Student: The target is the phosphocarrier protein HPr from Sporomusaceae: MELNLEIQNRAGLHARPAAMFSQKSNAFKSNIMIYKDGKSANAKSIISVMGLGVKKGDILLVKIDGSDAAEAGTALQKIVDEKFGEE

The starting minibinder is: SKEEEKILKKLLDDMFEQIFEVAERFGIISEELIKKLFERALKIYKKIVEEKKKVSEKEIEKFFKDLDEIVEEVKDIKPRLVRTIEKVKKAIID

Predicted structure:
Amino acid sequence: MELNLEIQNRAGLHARPAAMFSQKSNAFKSNIMIYKDGKSANAKSIISVMGLGVKKGDILLVKIDGSDAAEAGTALQKIVDEKFGEE
Amino acid sequence: SKEEEKILKKLLDDMFEQIFEVAERFGIISEELIKKLFERALKIYKKIVEEKKKVSEKEIEKFFKDLDEIVEEVKDIKPRLVRTIEKVKKAIID
């Protein structure tokens, strides 16, 4: 399963948003890989997610493989749409 | 080594998870300190893991000073986080 997430919050995937993205990813059994500008990271690792340098306005490609992939995709889309509870 | 790099990654992830939990639950640890800590941790991690370079004493000192500030705020309420911070410090020195 693949989806594209446009990052809308001011901080991007740094600090608390990175932690929230990773924690949400860890709630699912699926393998979740994220991609930006030819680089990849395991979504379940906070430091790896931060290492992508994802900023406001970036389009993040998410590849989800597993039995709960649809649920994972819905959950990740939701927190991105809600801007990780931030501005 | 690659084993040491995996351990550092896991320790940093565990530490940050606990820091955000404490910040949310108790309303302590400023967002400014968290941002600074994240930036320094990422820089150190990339230098060790991606560049395979030694981290300067000055960079280590700054990061440890930020960690000590967190320890002072949480030592009475989250001793597990204090222990995780000590493990992170040790992994970076080694």
């Amino acid at each position: 399963m693949e989806l594209n997430l446009e990052i809308q919050n001011r901080a991007g995937l740094h600090a608390r948003p990175a932690a929230m993205f990773s924690q949400k990813s860890n709630a699912f059994k699926s393998n979740i890989m994220i991609y930006k500008d030819g680089k990849s990271a395991n979504a379940k690792s906070i430091i790896s997610v931060m290492g992508l340098g994802v900023k406001k306005g970036d389009i993040l490609l998410v590849k989800i493989d597993g039995s709960d992939a649809a649920e994972a995709g819905t959950a990740l889309q939701k927190i991105v749409d809600e801007k990780f509870g931030e501005e | 080594s690659k084993e040491e790099e995996k351990i550092l990654k896991k320790l940093l992830d565990d530490m940050f998870e606990q820091i955000f939990e404490v910040a949310e639950r108790f309303g302590i640890i400023s967002e400014e300190l968290i941002k600074k800590l994240f930036e320094r941790a990422l820089k150190i991690y990339k230098k060790i893991v991606e560049e395979k370079k030694k981290v300067s004493e000055k960079e280590i000192e700054k990061f440890f000073k930020d960690l000590d500030e967190i320890v002072e705020e949480v030592k009475d309420i989250k001793p597990r986080l204090v222990r995780t911070i000590e493990k992170v410090k040790k992994a970076i020195i080694d």

Tutor: Every structure and effect on binding here comes from computation, not measurement.

Student: The first trial is K9A. Lys9, on the binder's first helix, hydrogen-bonds to target Ser48. What happens?

Tutor: Predicted affinity falls. Ala9 only grazes target Ile47, and binder Phe38 loses contact with target Ile46. Alanine probably offers too little to replace the hydrogen bond.

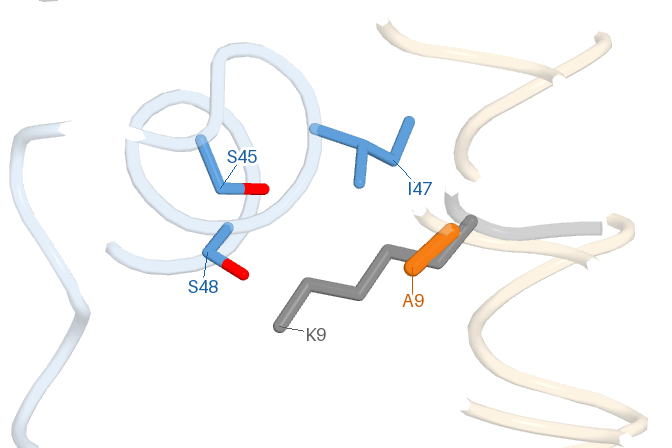
K9A beside target Ser45, Ile47 and Ser48, with the old side chain gray, the new one orange and target residues blue. Only one of the repeated predictions is pictured each time, with dashes for its possible hydrogen bonds; the description keeps to bonds found in a majority of the models.

Student: What about K9S+F20V+L42K? Besides Lys9, this changes first-helix Phe20, which rests on target Ala15, Arg16 and Ala19, and second-helix Leu42, which covers target Ile47 and Met50.

Tutor: It ranks far lower, and no reliable binding arrangement emerges. Shrinking one hydrophobic side chain and replacing another with a charge could both hurt, but their effects cannot be separated.

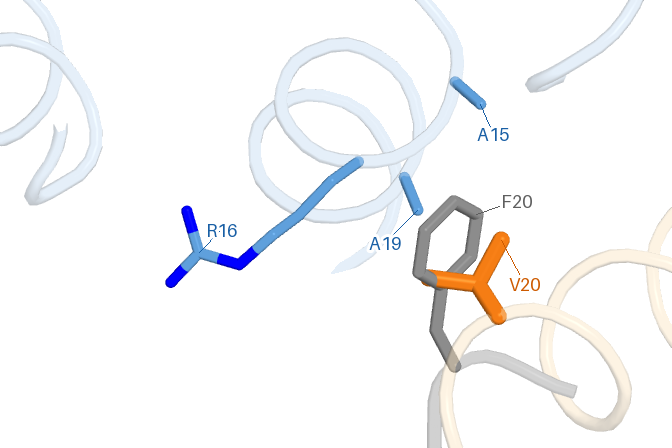
F20V with target Ala15, Arg16 and Ala19.

Student: And F20V+Y45K+E59L? Phe20 changes as before, second-helix Tyr45 leans on target Ile47, and third-helix Glu59 has no consistent contact.

Tutor: This is predicted to be deleterious. Val20 keeps target Ala15 and Arg16 but loses Ala19, and Lys45 only brushes target Ile47 and Ser48. Binder Lys9 loses its hydrogen bond, while Phe38 trades target Ala15 and Ile46 for Ile47. Removing two aromatic rings may loosen the fit.

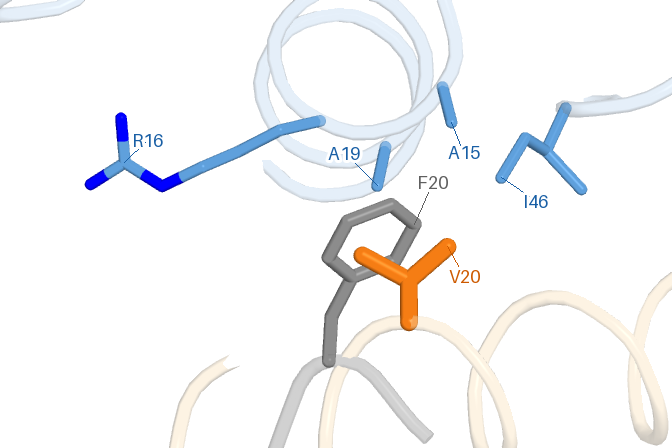
F20V with target Ala15, Arg16, Ala19 and Ile46.

Student: K9S+F38L+L42E revisits Lys9 and Leu42 and adds second-helix Phe38, which sits against target Ala15, Ile46 and Met50. How does it fare?

Tutor: Predicted affinity falls sharply, and the binder's placement becomes uncertain. A smaller side chain and a new charge plausibly suit this nonpolar patch poorly.

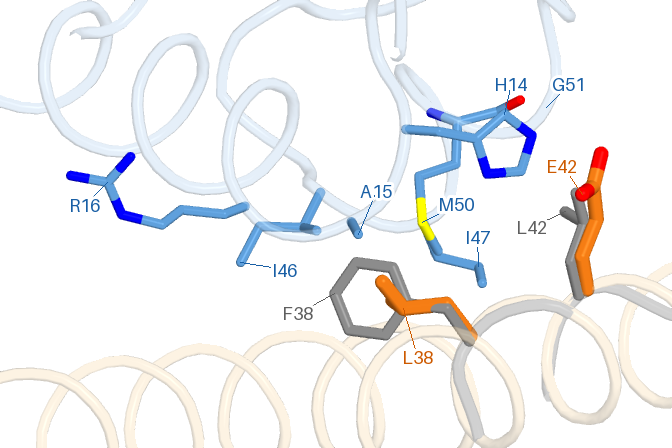
F38L+L42E overlaid on the earlier design's pose, with target His14, Ala15, Arg16, Ile46, Ile47, Met50 and Gly51.

Student: What does D13V do alone? First-helix Asp13 touches and hydrogen-bonds to target Ser45, and also bonds to the backbone of target Ile46 and Ile47.

Tutor: It ranks far lower, with no dependable model of the complex. Those target residues begin a helix, where exposed backbone NH groups generally welcome a carboxylate. Valine's side chain cannot accept hydrogen bonds, so the swap probably removes an anchor.

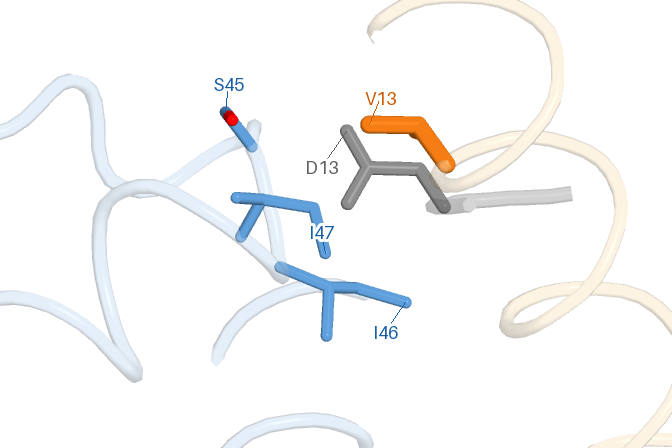
D13V with target Ser45, Ile46 and Ile47.

Student: D13S+F38M+L42Y changes that aspartate and both binder residues lying against target Met50. What is predicted?

Tutor: Predicted affinity falls, and the pose is too uncertain to read contacts from. Serine can hydrogen-bond but is shorter than aspartate and uncharged, which may matter alongside the reshaped hydrophobic surface.

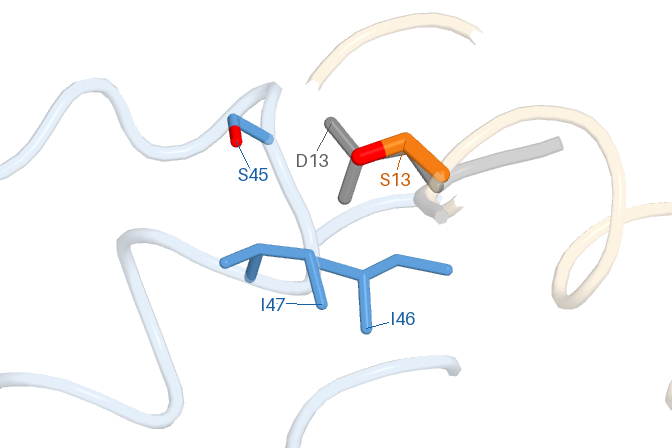
D13S with target Ser45, Ile46 and Ile47.

Student: How about K9L+D13N+E24Y+F38W? Alongside three familiar contacts, it changes first-helix Glu24, which forms a salt bridge with target Arg16.

Tutor: The set is predicted to be strongly deleterious, leaving no trustworthy pose. Asparagine keeps roughly aspartate's shape without its charge, tyrosine cannot form the salt bridge, and tryptophan needs extra room. Any of these could contribute.

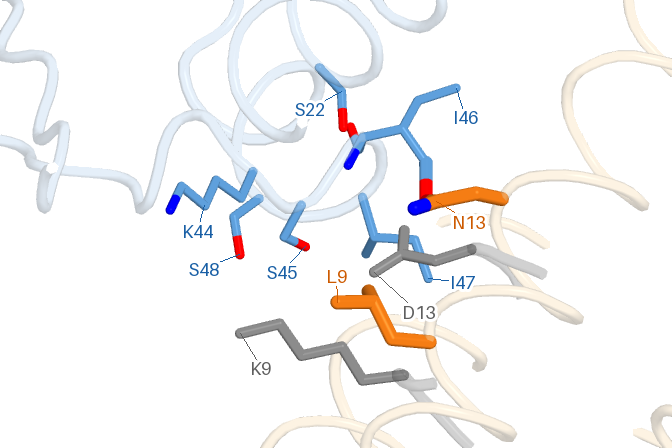
K9L+D13N with target Ser22, Lys44, Ser45, Ile46, Ile47 and Ser48.

Student: What if L42E comes alone, replacing the leucine over target Ile47 and Met50?

Tutor: Predicted affinity drops steeply, and the binder cannot be placed reliably. This swap is enough by itself, probably because a carboxylate pressed against nonpolar side chains gives up water without gaining a partner.

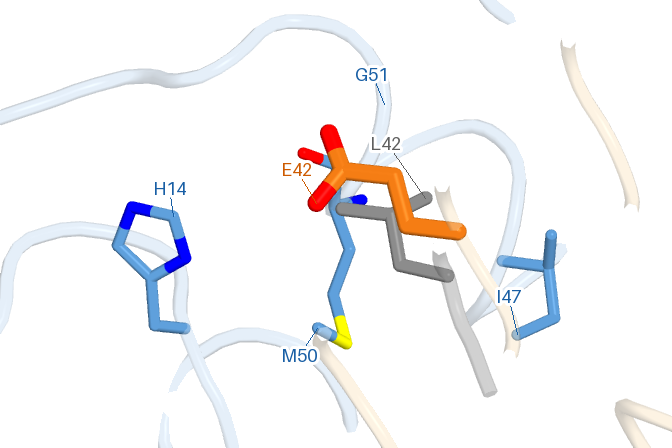
L42E with target His14, Ile47, Met50 and Gly51.

Student: And A41P? Ala41, on the second helix, only grazes target Ile47.

Tutor: It ranks lower. Pro41 makes the same faint contact, so the contacts do not explain it. Proline lacks a backbone NH and may strain the helix carrying binder Phe38, Leu42 and Tyr45.

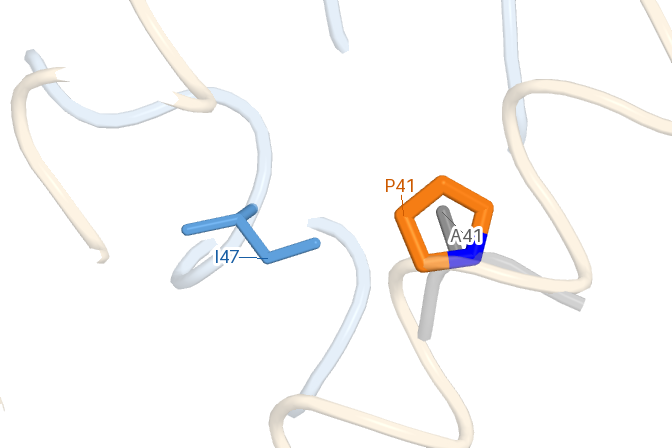
A41P with target Ile47.

Student: K9I+E17R+E24D lies wholly on the first helix. Lys9 bonds to target Ser48, Glu17 brushes target Gln23 and Ile46, and Glu24 pairs with target Arg16. What follows?

Tutor: Predicted affinity rises, and this becomes the running best. Ile9 lightly touches target Ser45, Ile47 and Ser48, while Arg17 skims target Asn26, Lys44 and Ile46. Asp24 keeps the salt bridge to target Arg16, and binder Glu31 gains one too. That extra pairing may help, though no single swap can take the credit.

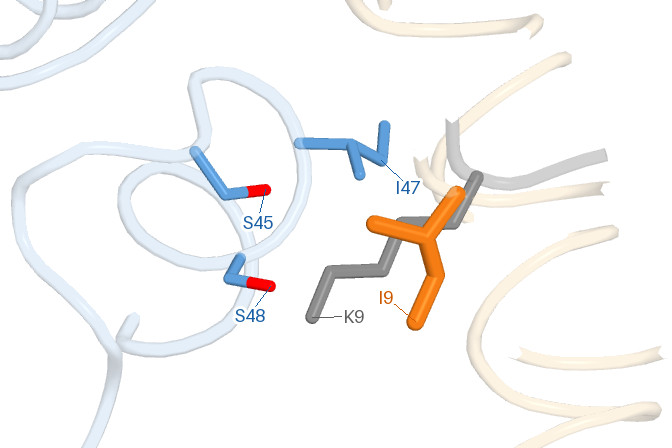
K9I with target Ser45, Ile47 and Ser48.

Student: From that design, what about I9S+F20V+L42K+Y45K? It replaces the lightly touching Ile9, the ring on target Ala15, Arg16 and Ala19, and two side chains against target Ile47.

Tutor: It ranks far below the running best, and the binder shifts position. Val20 retains the ring's partners, but Ser9, Lys42 and Lys45 make no lasting contact, and binder Glu31 loses its salt bridge. Lost hydrophobic cover around target Ile47 and Met50 is a likely cause.

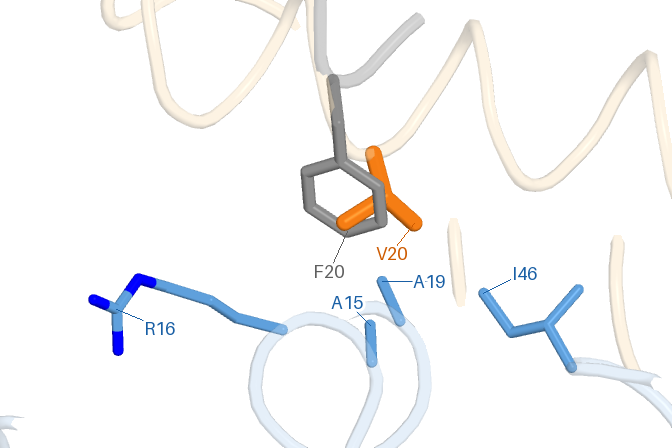
F20V with target Ala15, Arg16, Ala19 and Ile46.

Student: L37V changes a second-helix leucine with no consistent target contact. Does it matter?

Tutor: It is predicted to be beneficial and is carried forward. Val37 has no steady contact either, but binder Phe16 now settles against target Ile46 and Ile47. The effect seems indirect, perhaps through how the binder's helices fit together.

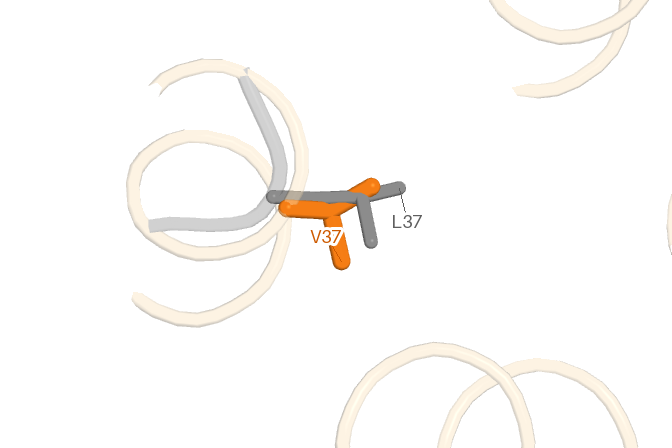
L37V, with no target residue near enough to draw.

Student: What about I9K+F16L+F20H+I77V? Ile9 now rests on target Ile47, first-helix Phe16 on target Ile46 and Ile47, and Phe20 on target Ala15, Arg16 and Ala19. Ile77, in a loop, has no regular contact.

Tutor: This ranks higher, and all four swaps enter the running best. Lys9 again bonds to target Ser48, Leu16 holds both isoleucines, and His20 lies against target Arg16 and Ala19 while hydrogen-bonding to the arginine. Binder Leu12 and Ile34 gain contact with target Ile47 and Arg16, respectively, although Leu42 leaves that isoleucine and Arg17 loses a bond to the backbone of target Lys44. Histidine's mix of flat surface and polarity may help, but it is not tested alone.

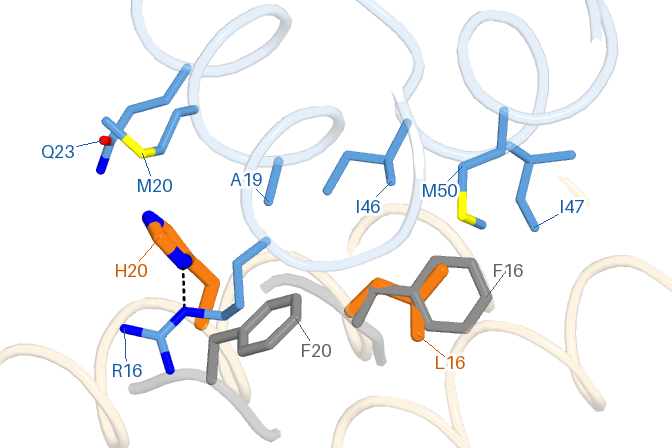
F16L+F20H with target Arg16, Ala19, Met20, Gln23, Ile46, Ile47 and Met50.

Student: L16Y+H20V+E21K+F38L replaces two of those new residues, plus Glu21, which brushes target Gln23, and Phe38, now against target Ala15, Ala19, Ile46 and Met50. What happens?

Tutor: There is a large fall in predicted affinity. Tyr16 keeps both target isoleucines, but Val20 holds only target Ala19, Leu38 only target Ala15 and Met50, and Lys21 nothing steadily. Thinner packing and the lost hydrogen bond to target Arg16 probably both count.

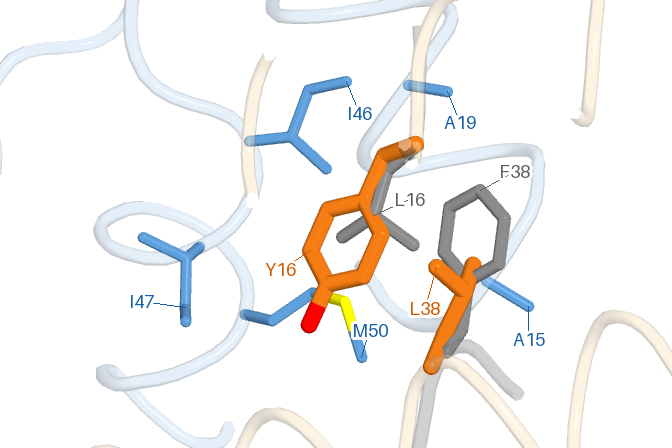
L16Y+F38L with target Ala15, Ala19, Ile46, Ile47 and Met50.

Student: And D24Q? In the running best, Asp24 only skims target Arg16.

Tutor: The swap is predicted to be neutral and is not kept. Gln24 and binder His20 both gain hydrogen bonds to target Gln23. Such bonds may simply replace bonds to water, bringing little net gain.

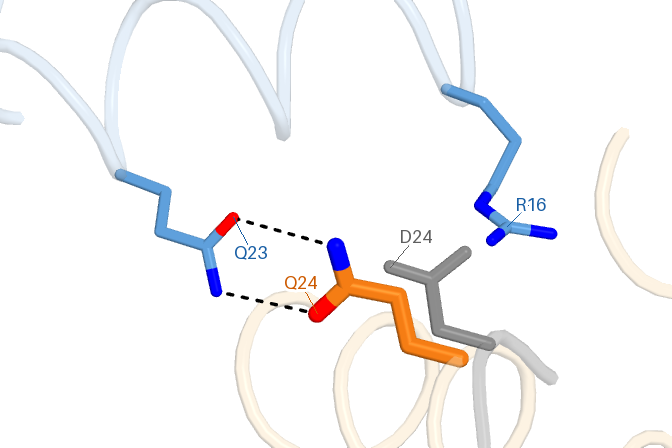
D24Q with target Arg16 and Gln23.

Student: How does D13S+I34E+F38W do? Asp13 bonds to target Ser45 and the neighboring backbone, second-helix Ile34 leans on target Arg16, and Phe38 covers the nonpolar patch.

Tutor: It ranks far lower, with no credible bound arrangement. Even if glutamate could pair with the target arginine, that may not offset a weakened anchor or a crowded patch.

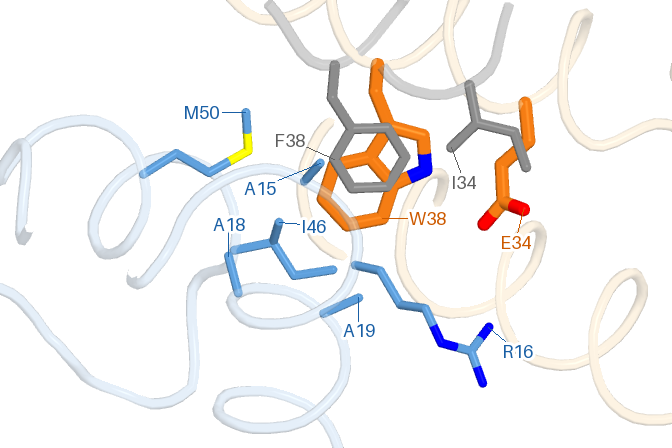
I34E+F38W with target Ala15, Arg16, Ala18, Ala19, Ile46 and Met50.

Student: D13T+A23L+L42K changes the same aspartate, first-helix Ala23, which grazes target Arg16, and Leu42, now on target Met50 and Gly51. What is the result?

Tutor: Predicted affinity falls a long way, and the docking is unresolved. Threonine lacks the carboxylate and lysine brings charge to a nonpolar surface, both plausible causes. The part played by Leu23 is unknown.

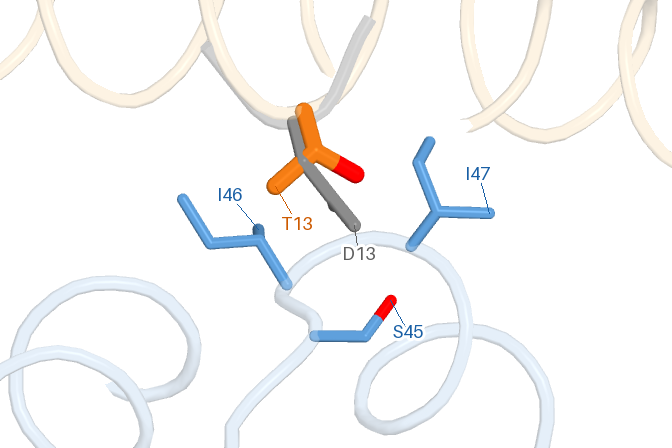
D13T with target Ser45, Ile46 and Ile47.

Student: What of D13V+A23E+L42H+Y45M, at those three positions plus the tyrosine on target Ile47?

Tutor: This is predicted to be strongly deleterious, with no reliable contacts to inspect. D13V alone has a similar effect on the starting design, so it could account for this without the other swaps.

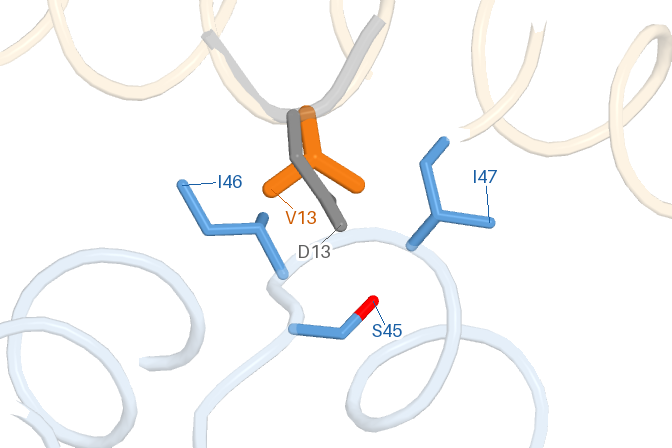
D13V overlaid on the earlier design's pose, with target Ser45, Ile46 and Ile47.

Student: And D13P+F38N+Y45F, replacing the aspartate at target Ser45, the ring on the nonpolar patch and the tyrosine on target Ile47?

Tutor: It ranks far lower, and no convincing pose appears. Proline removes the anchoring bonds and may bend the helix, while asparagine gives up hydrophobic surface. Either could mask whatever the milder Y45F does.

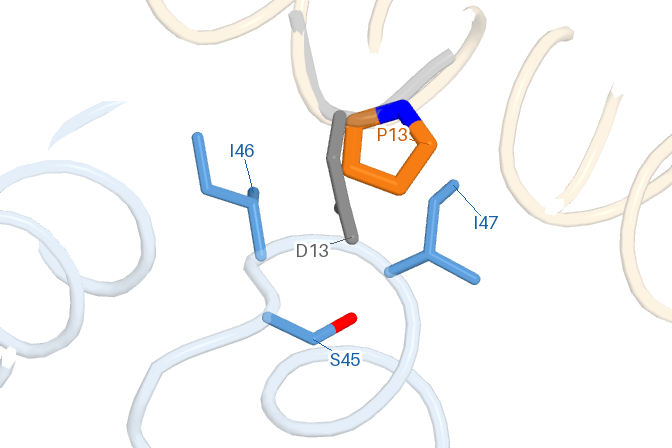
D13P with target Ser45, Ile46 and Ile47.

Student: Which design is best overall?

Tutor: The one carrying F16L+E17R+F20H+E24D+L37V+I77V, with position 9 back to lysine. It ranks far above the start, and its interface is predicted with confidence. Its sequence is: SKEEEKILKKLLDDMLRQIHEVADRFGIISEELIKKVFERALKIYKKIVEEKKKVSEKEIEKFFKDLDEIVEEVKDVKPRLVRTIEKVKKAIID

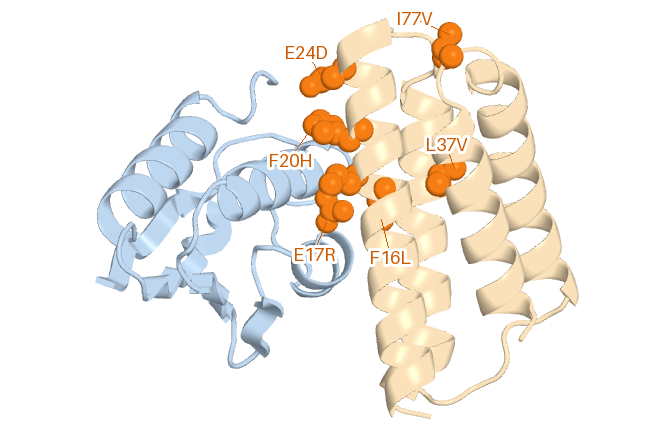
The final complex, with the target pale blue, the binder pale orange and side chains that differ from the start as orange spheres.

Student: So what does this target want from a binder?

Tutor: The predictions favor a polar anchor beside a hydrophobic face built from two helices. The anchor is binder Asp13, bonding to target Ser45 and the backbone of Ile46 and Ile47. Every trial replacing it ranks lower, though only valine is tested alone.

On the hydrophobic face, binder Leu12, Leu16 and Tyr45 surround target Ile47, Phe38 spans target Ala15, Ala19, Ile46 and Met50, and Leu42 covers target Met50 and Gly51. Leucines and aromatic rings appear to suit these sites. Target Arg16 gets mixed partners: a hydrogen-bonding ring from binder His20, an acid from Glu31 and nonpolar contact from Ile34. Binder position 9 is more forgiving, with lysine and isoleucine both appearing in improved designs, although alanine ranks lower.

The predictions argue against losing the binder's carboxylate at 13, placing a charge at 42 or putting proline into the helix at 41. Valine at 20, lysine at 45 and replacements for Phe38 also look unfavorable, but that evidence comes only from combined swaps.